Designing a nanobody against a RelE/ParE family toxin

A lysine stands out among the largely nonpolar helical residues at one site on this target, a bacterial RelE/ParE family toxin from a type II toxin-antitoxin system. The binder is a nanobody (VHH). All structures and binding changes described here are computed predictions, not experimental observations.

Target sequence: MRIFKTKDFDKDASGNGVPDNALVEAARRAEAGLLDAELGKFLIKQRIARTRSGRSRGFRAIAVFRKNDLAVFVHLFGKNEKSSLSPAEEGTFREAAKIIAALPQDKIAALVAAGEWIEVEQ

Starting nanobody: QVQLQESGGGLVQAGGSLRLSCAASGSIPIPVLMGWYRQAPGKQRELVAHSFKNGKNNYADSVKGRFTISRDNAKNTVYLQMNSLKPEDTAVYYCNALVIPPSHPIGDYWGQGTQVTVSS

The two are predicted to dock like this:
């Protein structure tokens, strides 16, 4: 499974001290069927564990997820922010999930080469 | 809602030039990716060129050196300058724009297409 961040997710993750290995761990739990929430087809909410905190509440993120294919992290909830979407926001992200999950490999490769998406090394 | 509108297609002799334009109707954020695809009769749609928000461009090998993509982010408009046209360039040309989070509305938008016909 390939794992990506959008450019803006990467900025937010860096600003909050969320390392790539925490994203890998969250994506591997999703691949094993351990989802914090399934918000729609190809759309999940997943807990991101803090690397050094162990027992602190982690962050939560929205990802586009297709088992055995890809995970794309698209939204990071703030540390003290409600980790829920309004019905309108959820509908918007469900539409995004369908579009992102359907992107052909050449368009994904182009987004990575341009720096709009960042592939997470495993 | 949001629509892409192509213009500038037509009939041209081999060796000639055309300039395609594509403008978004409605209000959309600056797309991360704008581009052109083409589909000849009986063939699958294929990439012609991409232009990225960051100013990078990408071309199919079959059009490198002959076609130039450019975009005007202020107008959400993409252009395709097509020079040294060949009969093999005959196709319907489609405009594409991709908007992804955090920008809204999210979408992979497609135009209706404009016919380009290159006669020998």

Numbering is sequential along each chain and follows no antibody scheme. At the start, that lysine, target K107, meets binder L33, N96 and D108. The binder's CDR2 loop lies by target A110, L111 and A114, while CDR3 reaches target T92, F93 and A96. Each round makes swaps in the parent sequence, meaning the best design so far.

Problem: What does F52I/N54S do in the binder's CDR2?

Solution: Computed binding is about the same, and the parent sequence stays. Isoleucine keeps phenylalanine's contacts with target A110 and A114 but misses L111, and serine gives up asparagine's hydrogen bond to the A114 backbone. Binder L98 also leaves target L111. New contacts may compensate: binder Y37 hydrogen-bonds to target D106, and binder H50 meets target K107.

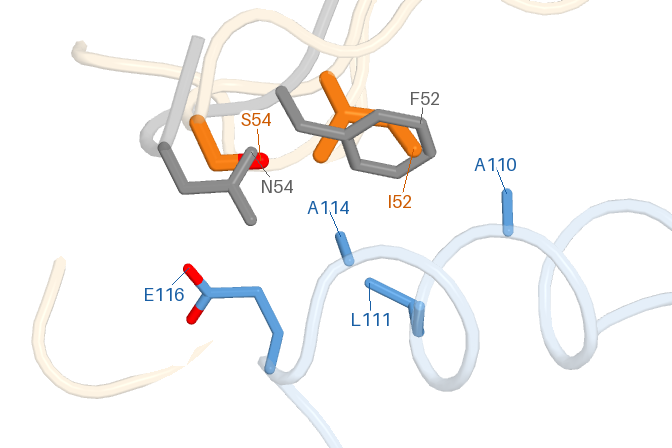
F52I/N54S near target A110, L111, A114 and E116, with old side chains gray, new ones orange and target residues blue. The close-ups each come from a single predicted structure, whose polar contacts are dashed; some don't hold up in repeat predictions, and the text doesn't count them.

Problem: How does F52W/I106K, spanning CDR2 and CDR3, fare?

Solution: It brings a large predicted loss and is dropped. In the parent sequence, F52 rests on target A110, L111 and A114, and I106 on target T92 and A96. The variant cannot be placed reliably, so its contacts are unknown. Tryptophan may be too bulky, or lysine's charge may suit the mostly nonpolar surface poorly.

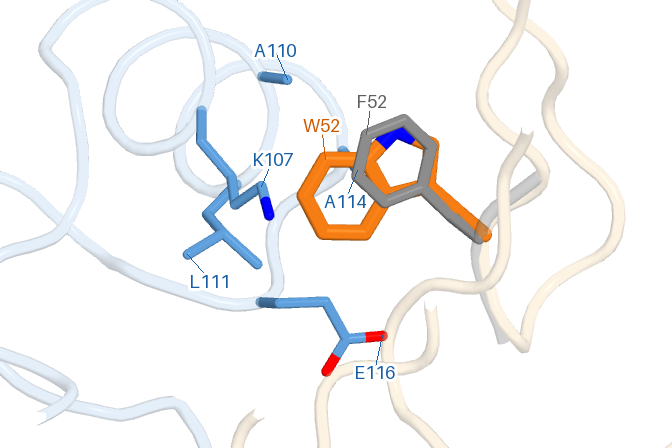
F52W, overlaid on the earlier design's pose, with target K107, A110, L111, A114 and E116.

Problem: What follows from D108L alone, in CDR3?

Solution: Computed binding goes down sharply, so aspartate stays. Binder D108 forms a salt bridge with target K107, which uncharged leucine cannot do. No dependable bound structure emerges, but losing that charge pair is the likely cause.

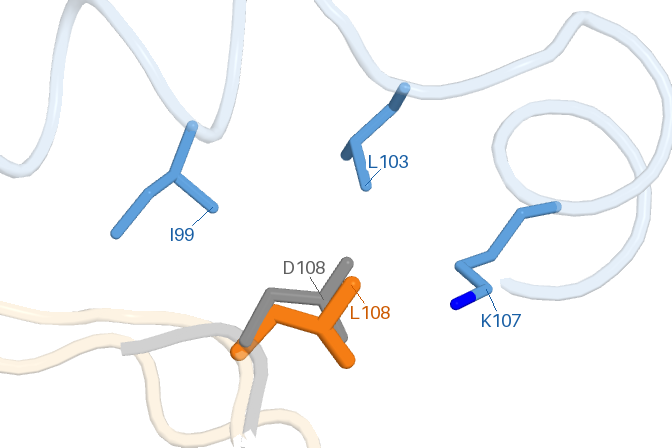
D108L, overlaid on the earlier design's pose, with target I99, L103 and K107.

Problem: What happens with F52T in CDR2 and S103Y in CDR3?

Solution: The pair gives a large predicted gain and enters the parent sequence. Threonine keeps only target A114 from phenylalanine's partners. Tyrosine grazes target K7 and E116, where serine had no lasting contact, and binder framework residue L47 now meets target D106. A smaller residue at 52 might let the nanobody settle differently, but these contacts do not explain so large a gain, and neither swap can take sole credit.

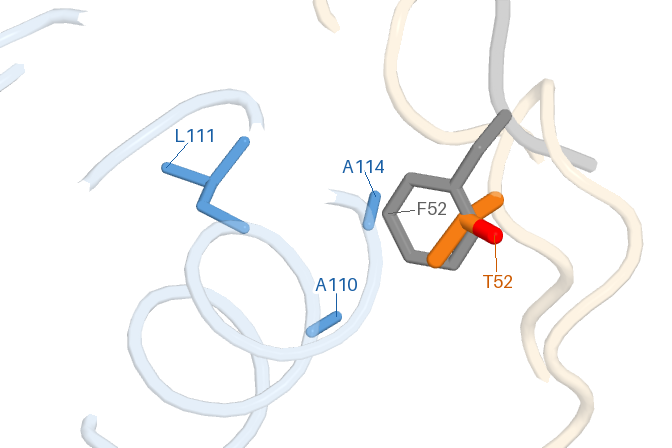
F52T with target A110, L111 and A114.

Problem: Does N57T in CDR2 change anything?

Solution: Predicted binding holds level, and the swap is not kept. Neither asparagine nor threonine stays in contact with the target, which probably explains why exchanging these polar side chains matters little.

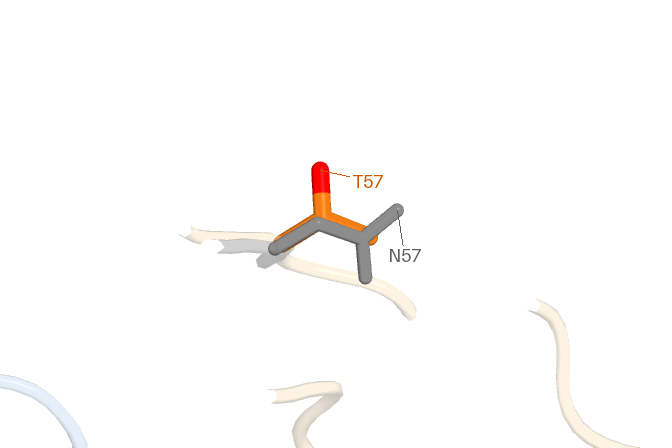
N57T, with no target residue close enough to draw.

Problem: How does the design respond to P102L in CDR3?

Solution: The swap is computed to be unfavorable and is set aside. Proline only brushes target D8, whereas leucine reaches the nonpolar target residues V74 and F93. However, binder P101 leaves target A96, and binder H104 and I106 both leave target T92. Proline may hold the loop in a shape worth more than leucine's new packing.

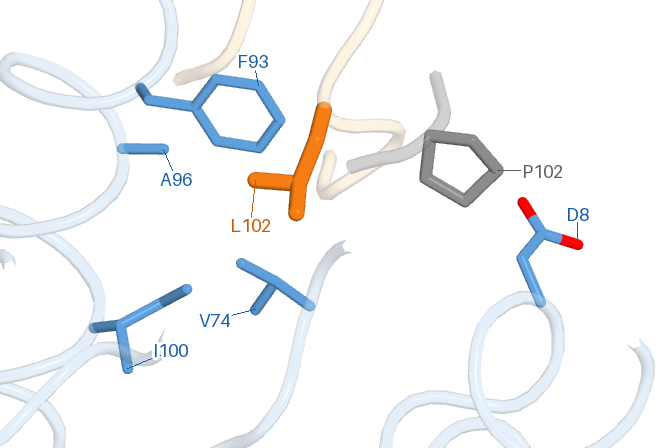
P102L with target D8, V74, F93, A96 and I100.

Problem: What comes of changing binder position 103 again, with Y103T?

Solution: Computed binding goes up, and threonine is carried forward. Tyrosine's glancing contacts with target K7 and E116 give way to an equally light one with T92. Nearby, binder P105 settles on target F93 and A96, and binder I100 trades target L111 for E116. Binder L98 loses target L103, and binder P101 loses target A96. The benefit probably comes from this loop rearrangement, since threonine itself touches so little.

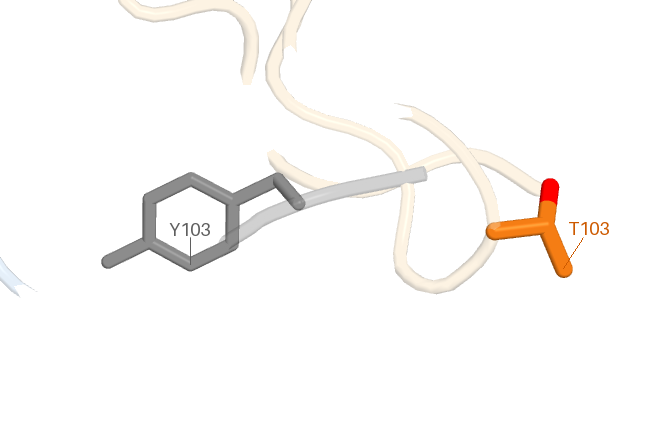
Y103T, with the old binder overlaid on the new pose and no target residue close enough to draw.

Problem: What is the effect of L98V/I106L, both in CDR3?

Solution: This round is computed to be roughly neutral, leaving the parent sequence unchanged. Binder position 98 exchanges target L111 for K107. Binder position 106 moves from target A96, I99 and I100 to I100 and L111. Both side chains remain aliphatic, and they seem to redistribute the packing without improving it.

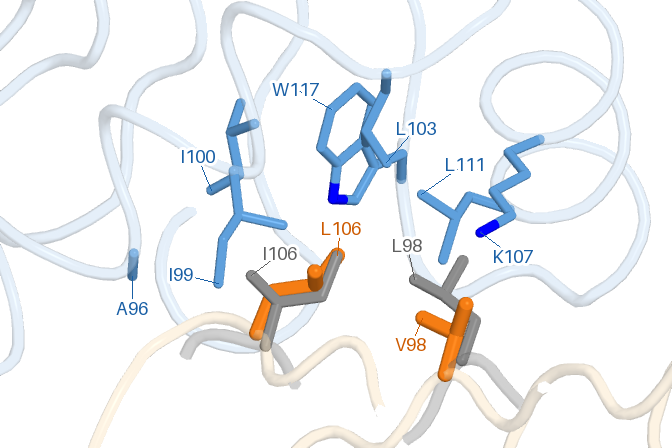
L98V/I106L with target A96, I99, I100, L103, K107, L111 and W117.

Problem: Where does H104S in CDR3 lead?

Solution: It yields a predicted gain and joins the parent sequence. Histidine lies against target T92, while serine only skims T92 and A96. Binder I106 gains target L103, and binder H50 replaces L47 against target D106. Removing the ring may give the loop room to fit against the helix, even though position 104 itself packs less closely.

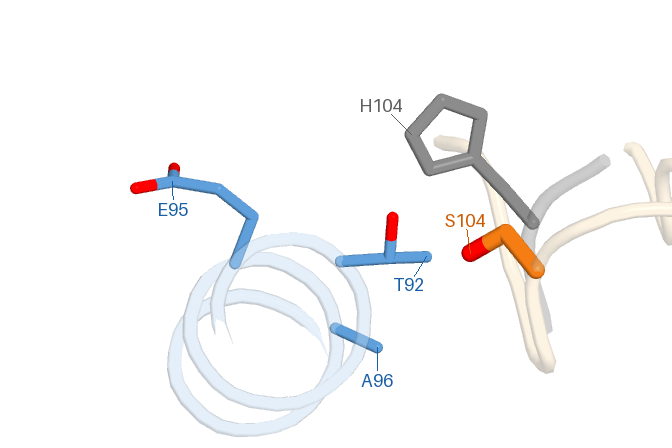
H104S with target T92, E95 and A96.

Problem: How does L33V/P105L, in CDR1 and CDR3, turn out?

Solution: The pair is computed to be favorable, and both swaps are kept. Leucine retains proline's contacts with target V74, F93 and A96 and extends to I100. Valine keeps target A110 but loses K107. Binder H50 now hydrogen-bonds to the target D106 backbone and rests on A110, binder L47 returns to D106, and binder I106 leaves target L103. Fuller coverage of the nonpolar patch by leucine is a plausible cause, though this round does not separate the swaps.

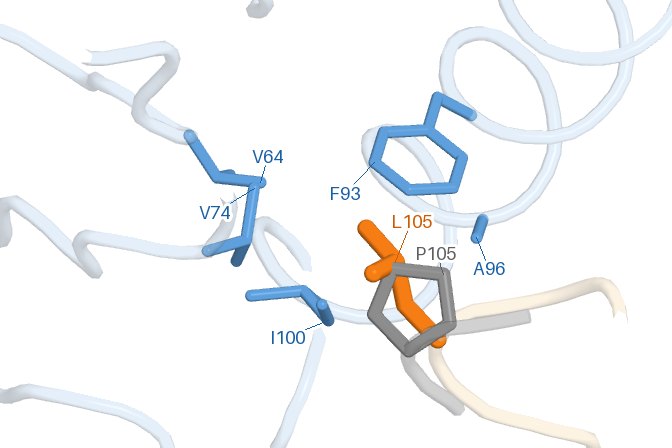
P105L with target V64, V74, F93, A96 and I100.

Problem: What does L105A do at that same CDR3 position?

Solution: Computed binding goes down, so leucine remains. Alanine reaches target V74 but falls short of F93, A96 and I100. In CDR2, binder T52 also loses target A113, and binder N54 loses target A114. This single swap suggests that the patch rewards a nonpolar side chain long enough to span it.

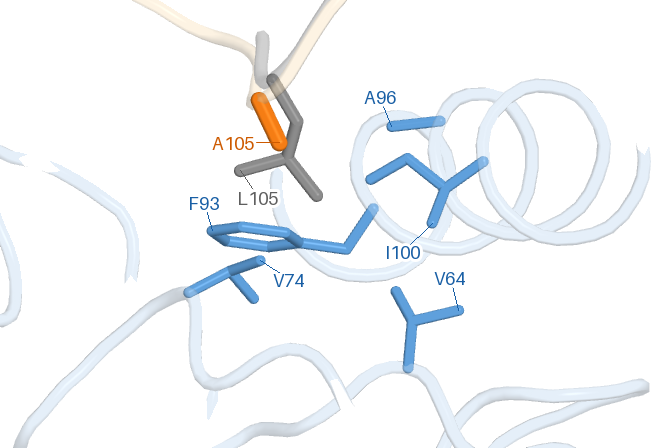
L105A with target V64, V74, F93, A96 and I100.

Problem: What results from H50K/I106W, in CDR2 and CDR3?

Solution: The predicted loss is large, and neither swap is kept. In the parent sequence, H50 engages the target D106 backbone and A110, while I106 fits against target A96, I99 and I100. The variant has no trustworthy placement. Tryptophan could crowd the helix, or lysine could disrupt the hydrogen bond and bring positive charge near target K107.

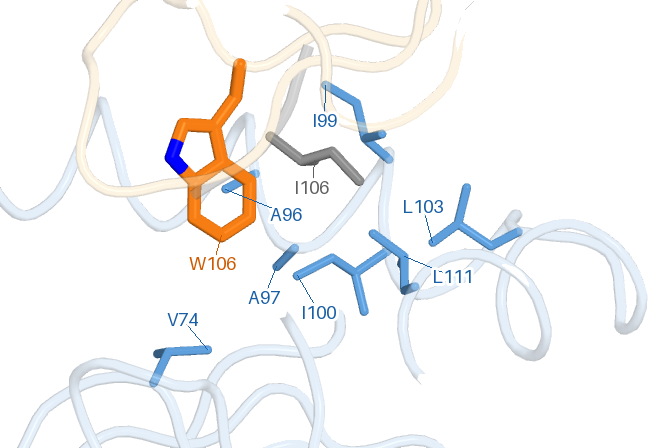
I106W with target V74, A96, A97, I99, I100, L103 and L111.

Problem: How does V32G/I106R, in CDR1 and CDR3, compare with the parent sequence?

Solution: It is computed to be strongly unfavorable and is discarded. Again the bound arrangement is uncertain. Glycine removes the side chain that rests on target E116, and arginine puts a charge where isoleucine meets target A96, I99 and I100. Every variant with a charged or very large residue at binder 106 has fared badly, although each carries a second swap.

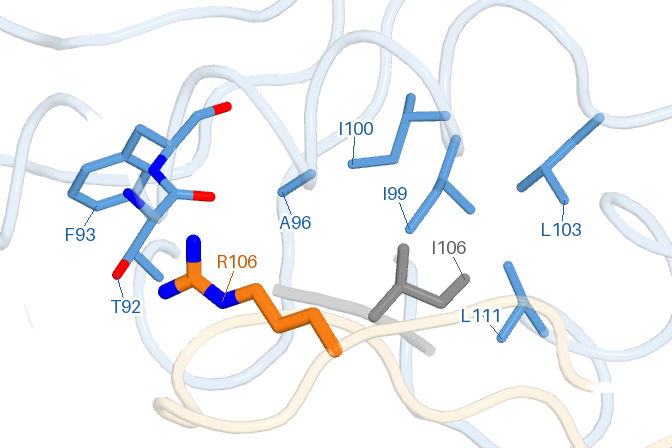
I106R with target T92, F93, A96, I99, I100, L103 and L111.

Problem: What about V32A/P101G, in the same two loops?

Solution: Computed binding goes down, and the parent sequence stands. Valine's packing on target E116 becomes a light touch on A114 and E116, while neither residue at binder 101 holds a target contact. Binder L105 trades target I100 for T92, binder S104 hydrogen-bonds to target D8, and binder K53 nears the like charge of target K7. Glycine may loosen a loop that proline stiffens, though alanine could contribute.

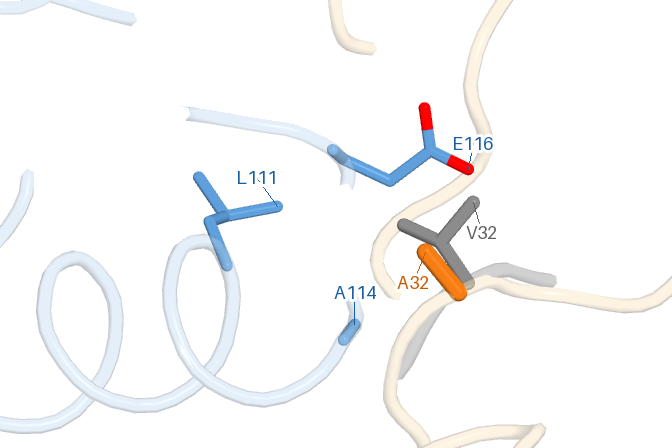
V32A with target L111, A114 and E116.

Problem: What if V32A comes with a CDR2 swap instead, as V32A/K56I?

Solution: Predicted binding is essentially unchanged, and the pair is not adopted. Alanine again grazes target A114 and E116, and binder K53 again approaches target K7. Isoleucine rests on target A113 just as lysine does. Since V32A is tolerated here, P101G is the likelier cause of the previous predicted loss, unless K56I masks a cost.

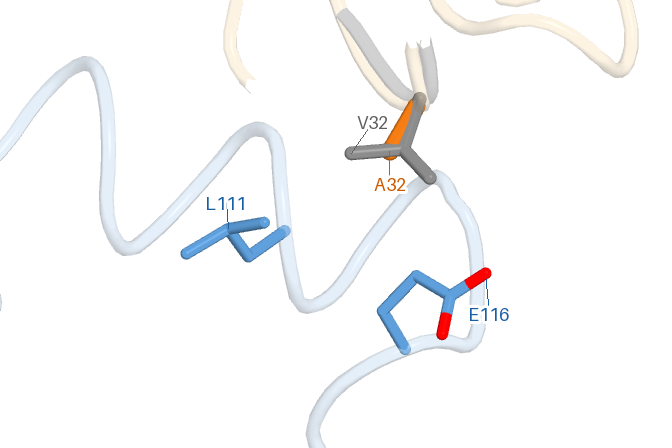
V32A with target L111 and E116.

Problem: How does K56V fare on its own in CDR2?

Solution: There is no clear predicted gain or loss, so lysine stays. Valine keeps the contact with target A113, while binder T52 shifts from target A113 to A110. Lysine, isoleucine and valine can all offer hydrocarbon to a small alanine, which suggests that charge matters little here.

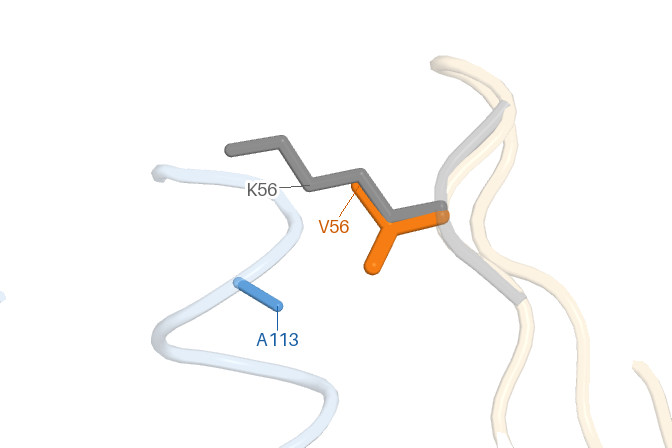
K56V with target A113.

The best design overall carries L33V/F52T/S103T/H104S/P105L. It shows a large predicted gain over the start, and its interface is modelled with confidence.

Final nanobody: QVQLQESGGGLVQAGGSLRLSCAASGSIPIPVVMGWYRQAPGKQRELVAHSTKNGKNNYADSVKGRFTISRDNAKNTVYLQMNSLKPEDTAVYYCNALVIPPTSLIGDYWGQGTQVTVSS

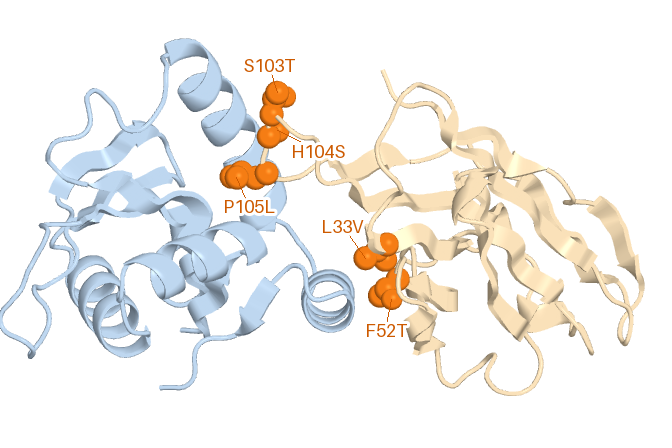
The whole final complex, with the target pale blue, the binder pale orange and side chains that differ from the start as orange spheres.

The predictions favor a binder that covers the target's nonpolar patch at V74, F93, A96, I99 and I100 with medium-sized aliphatic side chains: leucine at binder 105 and isoleucine, or perhaps leucine, at 106. They also favor an acidic partner for target K107, supplied by binder D108 and supported by a hydrogen bond from N96 and packing from Y37 and L98. Around this core, binder Y37 and H50 hydrogen-bond to target D106, and binder K53 forms a salt bridge with target E116.

Small polar residues are favored at binder 103 and 104. Threonine at 52 and valine at 33 fit beside the target's helical alanines, though neither is tested alone, and binder 56 and 57 tolerate the swaps tried. The predictions argue against removing the charge at binder 108, shortening 105 to alanine, or replacing P102 with leucine and, probably, P101 with glycine. On the evidence of paired swaps, charged or very bulky side chains at binder 106 are also best avoided.